# Side-chain changes in a minibinder against a TetR family regulator

The binder covers a largely helical surface of the TetR family transcriptional regulator from *Parafannyhessea umbonata*, where aromatic and aliphatic side chains lie alongside charged ones. All structures and binding outcomes described here are computational estimates, and none has been measured.

Target sequence: MKRKTSREILAESFKELAQTMPVNKITVQKIADNCGYSPATFYRQFRDKYDLIAWDYTRGPGRILEQLDEKGVGLEATTERICSYYLEQQEYVRNLLAHTGGRDSFVRYMAHEHAKMMEGEVRRLCGEGAIDEGVSFCIRSYCLGTTAVVCEWIEGGCKLPTKRLARLCMEALPAPLARLLNI

Starting 63-residue minibinder: MKKEKFFLRLFLRMFAFLFFGLSKSPEAQEKLKKGNDFLDKYSYEEMAKKTAKEIMDEFFRSI

Backbone model:
């Protein structure tokens, strides 16, 4: 297909703006203006800018995950795809790092949130009793360490290939957690 | 079979948080809540019966 759709044009406009300004300050007006459209054109395609973000996401990294799911997706492959998404969005992620109180504050905040997400998913998969003090420690330690090294990787220009980074994150998984997830 | 969707679900939670959870706008917070509600309502047993594509399509329609 030679022509970009209106949805694709709007998504590109958003990503261009996100390279230089905080996502929360990117308005529909700015997105439309940046690509020569009107807000009316935007609202014909998307309910709001978050609808646009979700739509654009499903076209790329999500499709990679569904392909891998068909072939037995695991921690390493999923981590690689997450890192590849961050590589594709590295200016956006650097924008977030710059506007959330610096790297150390961002690392602690994100790691805490990731640990809560992982604990919740372990409880849903394995039951409430699966989270004892040792498993909880492993989750927190793993999330803090991997979040920190991924942030360093982003700030360093994403030089380590995503496949190698994902492998290293896989190898860092604590044994109690690996056993619980049957990895 | 139940464990096959663990990392997909984590990925979807991290996506919603990265794009919606850092904003205080009511619109972003509503999308974050919808994403978490979607994942909270489906058991691992139910998701084991679906492809990643089906789950992704349903998730993004829900938010």
């Amino acid at each position: 297909m030679k022509r970009k759709t209106s949805r694709e044009i709007l998504a590109e406009s958003f990503k261009e703006l996100a390279q230089t300004m905080p996502v929360n300050k990117i308005t529909v007006q700015k997105i439309a203006d940046n690509c020569g459209y009107s807000p009316a054109t935007f609202y014909r395609q998307f309910r709001d800018k978050y609808d646009l973000i979700a739509w654009d996401y499903t076209r790329g990294p999500g499709r990679i995950l569904e392909q891998l799911d068909e072939k037995g997706v695991g921690l390493e492959a999923t981590t690689e795809r997450i890192c590849s998404y961050y590589l594709e969005q590295q200016e956006y992620v650097r924008n977030l790092l710059a506007h959330t109180g610096g790297r150390d504050s961002f690392v602690r905040y994100m790691a805490h949130e990731h640990a809560k997400m992982m604990e919740g998913e372990v409880r849903r998969l394995c039951g409430e009793g699966a989270i004892d003090e040792g498993v909880s420690f492993c989750i927190r330690s793993y999330c803090l360490g991997t979040t920190a090294v991924v942030c360093e990787w982003i700030e360093g220009g994403c030089k380590l290939p995503t496949k190698r980074l994902a492998r290293l994150c896989m190898e860092a998984l604590p044994a109690p957690l690996a056993r619980l997830l049957n990895i | 079979m139940k464990k096959e969707k663990f990392f997909l679900r984590l990925f979807l939670r991290m996506f919603a948080f990265l794009f919606f959870g850092l904003s205080k706008s009511p619109e972003a917070q509503e999308k974050l809540k919808k994403g978490n509600d979607f994942l909270d309502k489906y058991s691992y047993e139910e998701m084991a019966k679906k492809t990643a594509k089906e789950i992704m399509d349903e998730f993004f329609r829900s938010i």

Each mutant is made from and compared with the current lead, initially the starting design. Target residues are identified as such; all others belong to the binder.

## Mutant 1

With Phe11→Met + Arg13→Val + Phe19→Tyr, the modelled complex seems far more loosely bound. In the lead's first helix, Phe11 rests against target Tyr57, Leu65 and Ile82, Arg13 forms a salt bridge with target Glu121, and Phe19 meets target Ile53, Tyr85 and Tyr92. The mutant cannot be placed reliably, so the lost ring, lost charge and added hydroxyl all remain possible causes.

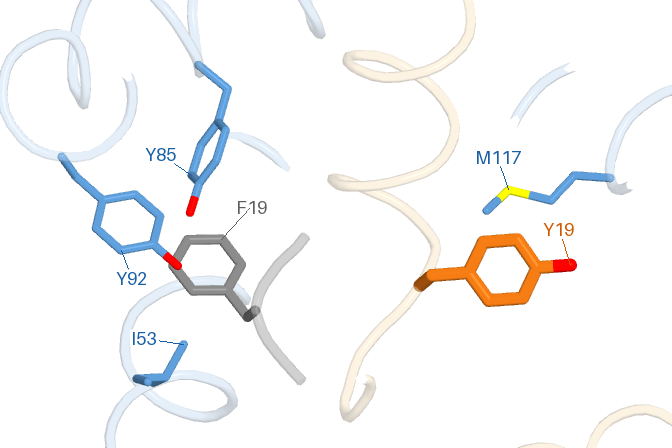
Phe19→Tyr overlaid on the earlier pose, with the old side chain gray, the new one orange, and target Ile53, Tyr85 and Tyr92 blue. Here and below, any dashes link polar atoms that lie close in one sampled model; a bond that most other predictions lack is treated as absent in the text.

## Mutant 2

Under Phe7→Leu + Phe11→Ile + Asp40→Asn, interaction with the target is predicted to be strongly disfavoured. In the lead, Phe7 lies against target Gly74, Leu75, Thr78 and Ile183, while Asp40 in helix 2 pairs with target Arg124. No dependable pose emerges, but smaller side chains at 7 and 11 may underfill the hydrophobic surface, and neutral asparagine cannot keep the salt bridge.

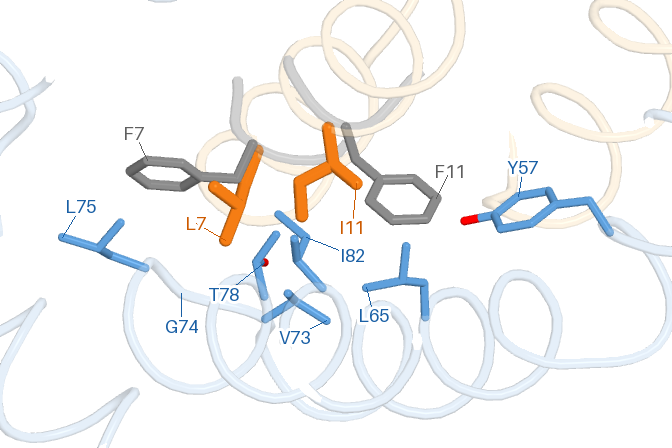
Phe7→Leu + Phe11→Ile overlaid on the earlier pose, near target Tyr57, Leu65, Leu75 and Ile82.

## Mutant 3

Predicted affinity for Leu18→Phe + Phe20→Tyr is improved. Like leucine, Phe18 in helix 1 contacts target Tyr86 and Leu96, but it trades packing and a backbone hydrogen bond with target Tyr92 for contact with target Val93. Tyr20 stays against target Tyr50 and adds a hydrogen bond to its backbone. Either fuller hydrophobic packing or the new bond could be responsible, and both changes enter the current lead.

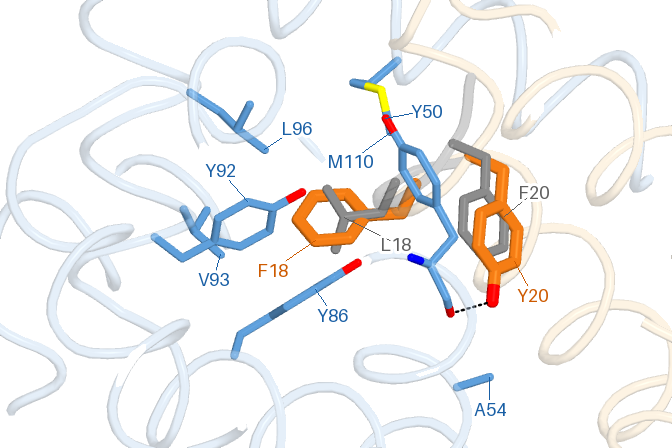
Leu18→Phe + Phe20→Tyr with target Tyr50, Tyr86, Val93 and Leu96.

## Mutant 4

Arg9→Gln + Phe18→Gln on the binder sends predicted binding sharply down. The lead's Arg9 forms a salt bridge with target Glu121, although it also sits near the like-charged target Arg124. Glutamine removes that charge and, at 18, offers a polar amide to a hydrophobic patch. Both could be costly, but the mutant's placement is too uncertain to tell.

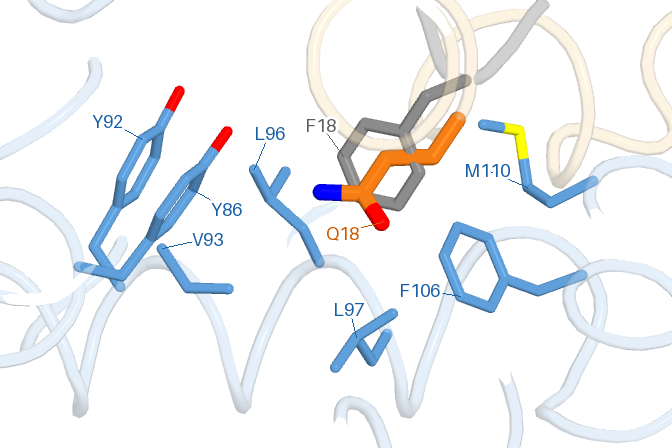
Phe18→Gln with target Tyr86, Val93 and Leu96.

## Mutant 5

With Phe17→Lys + Ala52→Asp + Met56→Val, the computed complex seems more loosely bound. Phe17 in helix 1 covers target Tyr109, Met110, Glu113 and Met117. Lysine gains a hydrogen bond to target Tyr109 and a salt bridge to target Glu113, but leaves target Met110. In helix 4, Asp52 settles against target Val73, which alanine only grazes, and Val56 retains contact with target Leu65. Packing on target Tyr50 and Tyr57 also diminishes, and these losses may outweigh the polar gains.

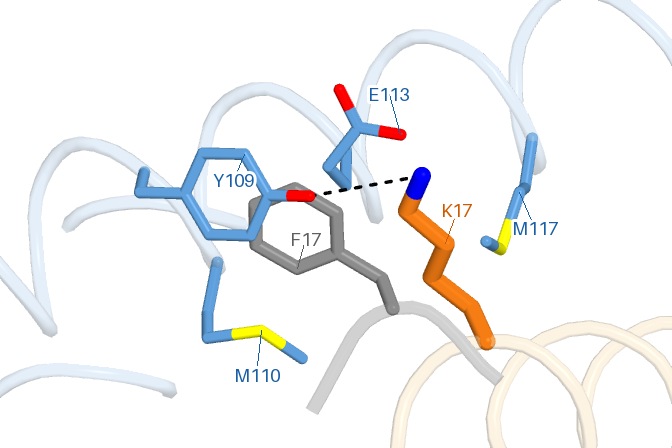
Phe17→Lys with target Tyr109, Met110, Glu113 and Met117.

## Mutant 6

Under Phe18→Tyr + Phe60→His, binding is expected to be strongly disfavoured. The pose shifts, and Tyr18 leaves the patch around target Val93 to meet target Phe106 and Tyr109 and hydrogen-bond to the backbone of target Thr100. His60 in helix 4 keeps target Thr58 but loses target Tyr57, and Phe19 parts from target Tyr85 and Tyr92. The hydroxyl's need for a polar partner may drive the rearrangement, although its effect is not isolated.

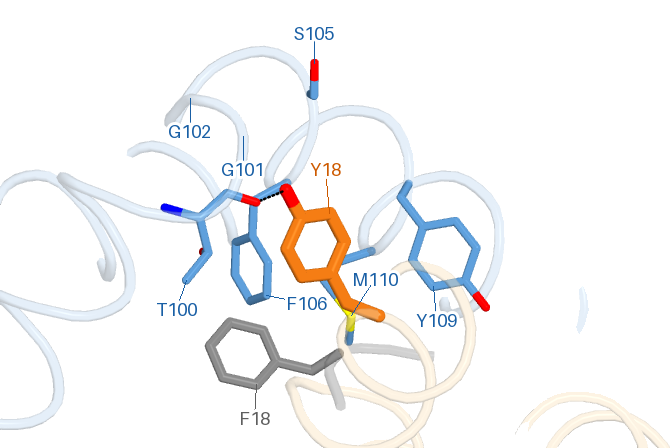
Phe18→Tyr with target Thr100, Phe106 and Tyr109.

## Mutant 7

Predicted affinity for Phe6→Leu + Lys53→Gly is severely compromised. Phe6 in helix 1 spans target Met118, Glu121, Val122, Leu125 and Leu181, whereas leucine reaches only target Glu121 and Leu125. Gly53 gives up contact with target Glu66 and may destabilize helix 4. The binder shifts, and Phe11, Phe18 and Phe19 also lose packing.

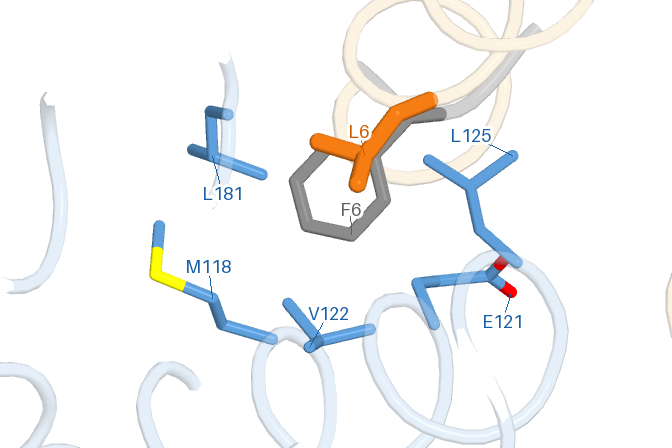
Phe6→Leu with target Met118, Val122, Leu125 and Leu181.

## Mutant 8

Lys5→Asn + Leu10→Val + Glu27→Asn puts modelled binding far below the current lead. Leu10 in helix 1 nestles against target His114, Met117 and Met118; in a shifted pose, valine meets target Met118 and Glu121. Position 5 has no stable contact before or after, and position 27 loses only marginal ones. Suspicion therefore falls on valine, which is shorter and less suited to helices.

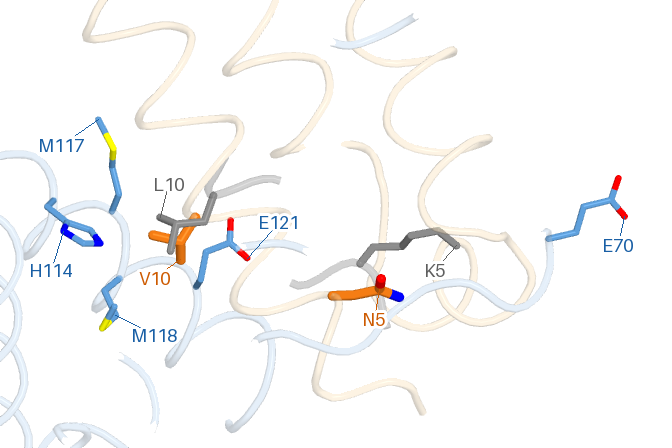
Leu10→Val + Lys5→Asn with target Glu70, His114, Met117 and Met118.

## Mutant 9

With Lys3→Gln + Tyr20→Phe + Met56→Val, the modelled complex seems more tightly bound. Gln3, in the N-terminal loop, keeps target Leu125 but releases target Leu181 and Asn182. The restored Phe20 contacts target Tyr50 without the hydrogen bond, and residue 56 moves from target Leu65 to target Glu66. Phe19 replaces Phe11 against target Tyr57. These contacts do not readily explain the gain. The mutant becomes the current lead.

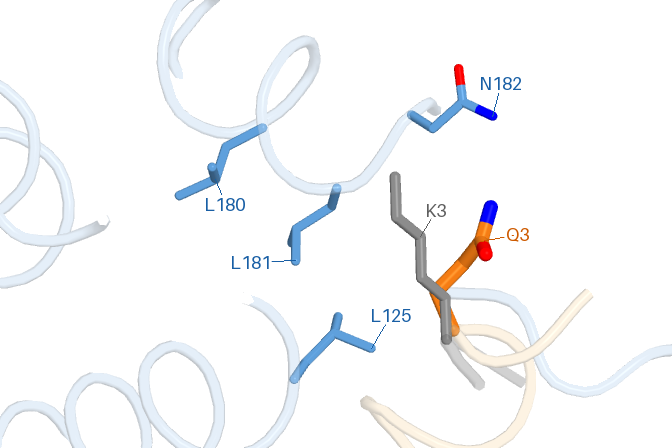
Lys3→Gln with target Leu125, Leu181 and Asn182.

## Mutant 10

Under Phe17→Lys + Leu32→Tyr + Glu45→Asp, the interaction is predicted to be disfavoured. Lys17 keeps the ring's packing partners, hydrogen-bonds to target Tyr109 and pairs with target Glu113. Tyr32 in helix 2 newly brushes target Met117, while position 45 in helix 3 still has no lasting contact. Lysine's polar bonds may not repay the cost of partly burying its charge.

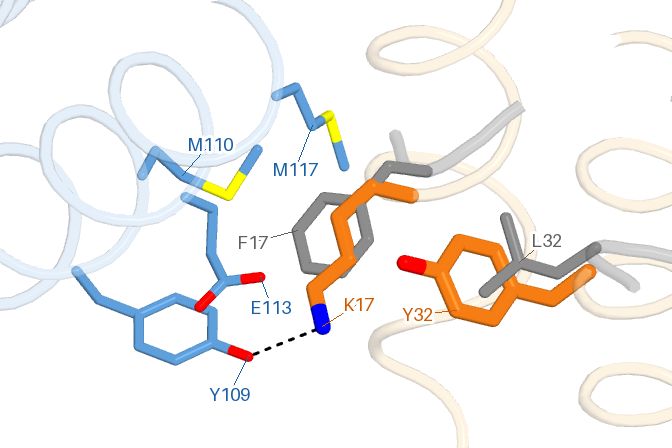
Phe17→Lys + Leu32→Tyr with target Tyr109, Glu113 and Met117.

## Mutant 11

Computed affinity for Phe17→Lys + Leu32→Tyr + Ala52→Asp is severely compromised. Lys17 makes the same polar bonds but loses target Met110. The lead's Ala52 has a backbone hydrogen bond to target Asp69, which Asp52 only skims. The larger drop than in mutant 10 may reflect repulsion between these aspartates, although the mutants also differ at position 45.

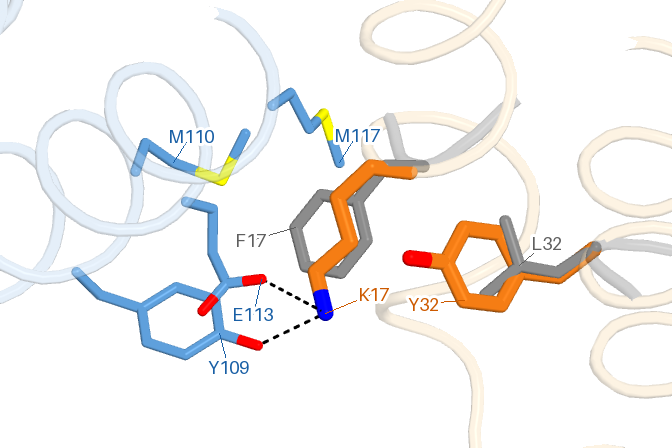
Phe17→Lys + Leu32→Tyr near target Tyr109, Glu113 and Met117, with the old binder overlaid on the new pose.

## Mutant 12

Phe17→Lys + Ala48→Glu + Ala52→Asp on the binder lowers predicted binding greatly. Lys17 pairs with target Glu113 but neither hydrogen-bonds to target Tyr109 nor reaches target Met110. Asp52 again forfeits the bond to target Asp69, and Phe7 loses target Thr78. Position 48 in helix 3 makes no stable contact in either form, so the other changes seem likelier causes.

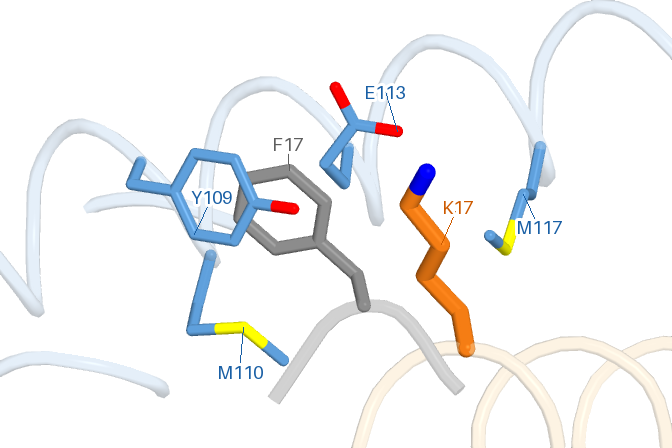
Phe17→Lys beside target Tyr109, Met110, Glu113 and Met117.

## Mutant 13

With Leu32→Tyr + Ala52→Asp, the predicted complex seems far more loosely bound. Tyr32 gains only a glancing contact with target Met117, and Asp52 loses hold of target Asp69. As the pose shifts, Phe18 exchanges target Val93 for target Tyr57 and Met110. A large loss thus occurs without Lys17, adding to the suspicion on Asp52.

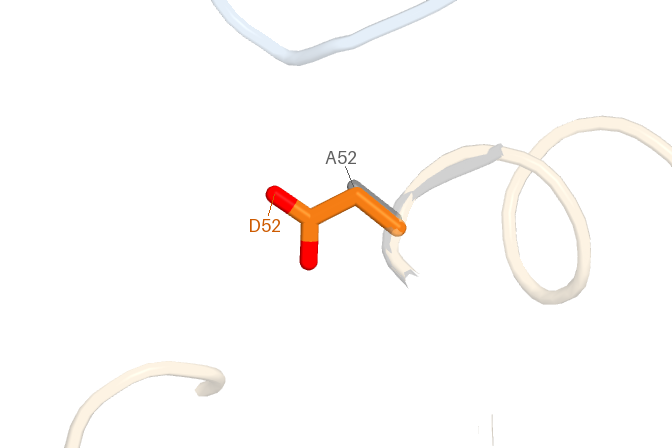
Ala52→Asp with the old binder overlaid on the new pose and no target residue near enough to draw.

## Mutant 14

Under Phe20→Tyr + Glu27→Leu + Lys31→Ile, binding is expected to be strongly disfavoured. In the lead's second helix, Glu27 touches target Asp48, and Lys31 lies against target Tyr50 and Asp51, near target Arg47. No reliable pose is obtained. Since an earlier lead accommodates Tyr20, hydrophobic side chains facing this polar patch are the more plausible problem.

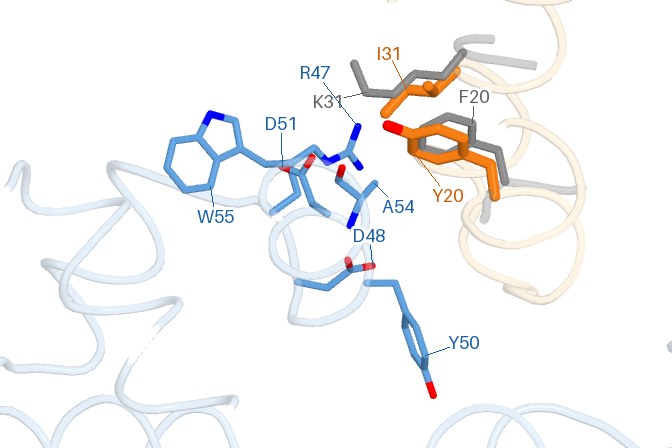
Phe20→Tyr + Lys31→Ile with target Arg47, Asp48, Tyr50 and Asp51.

## Mutant 15

Predicted affinity for Phe15→Gly + Glu27→Gln + Thr51→Leu is severely compromised. The lead's Phe15 sits among target Tyr57, Leu65, Ile82 and Tyr85, whereas Glu27 meets target Asp48 and loop residue Thr51 hardly reaches target Asp69. The mutant's pose is unresolved, but glycine probably leaves a cavity and weakens helix 1.

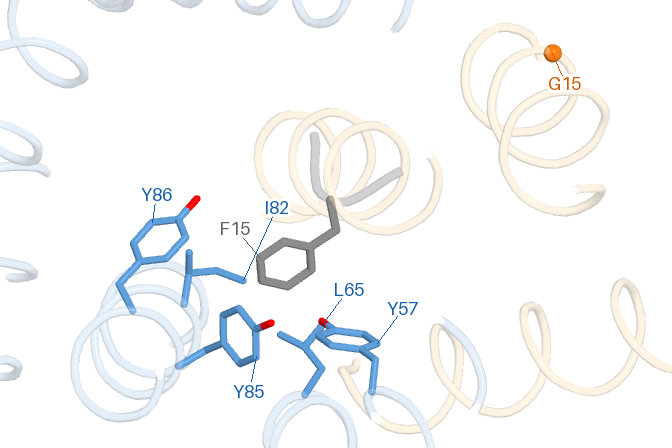
Phe15→Gly overlaid on the earlier pose, near target Tyr57, Leu65, Ile82 and Tyr85.

## Final design and target preferences

The best design is mutant 9, which differs from the start by Lys3→Gln + Leu18→Phe + Met56→Val. It is predicted to bind far better than the starting design, with a confidently modelled interface.

Final sequence: MKQEKFFLRLFLRMFAFFFFGLSKSPEAQEKLKKGNDFLDKYSYEEMAKKTAKEIVDEFFRSI

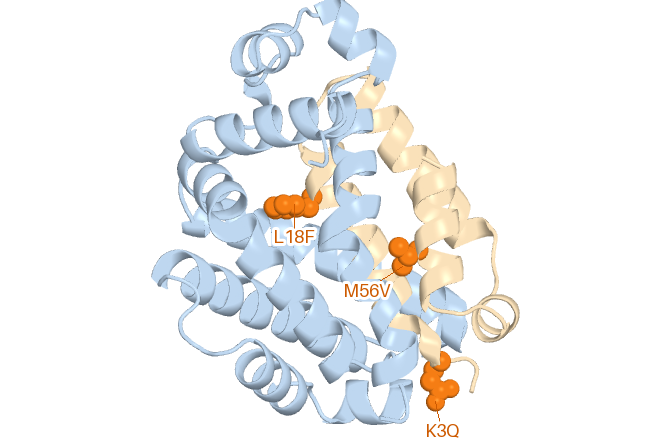
The final complex, with the target pale blue, the binder pale orange and side chains that differ from the start as orange spheres.

The predictions favour an interface carried by large hydrophobic side chains on helix 1: phenylalanine at 6, 7, 11, 15, 17, 18 and 19, and leucine at 10. Position 20 accommodates phenylalanine or tyrosine against target Tyr50. Around this core, the preferred models pair Arg9 and Arg13 with target Glu121 and Asp40 with target Arg124. They also keep charged residues at 27 and 31, a small neutral residue at 52, and Phe60 against target Tyr57.

Because every mutant combines changes, these preferences are inferences. On that basis, the predictions argue against shrinking the core side chains, placing polar groups at 17 or 18, bringing aspartate near target Asp69, or making 27 and 31 hydrophobic.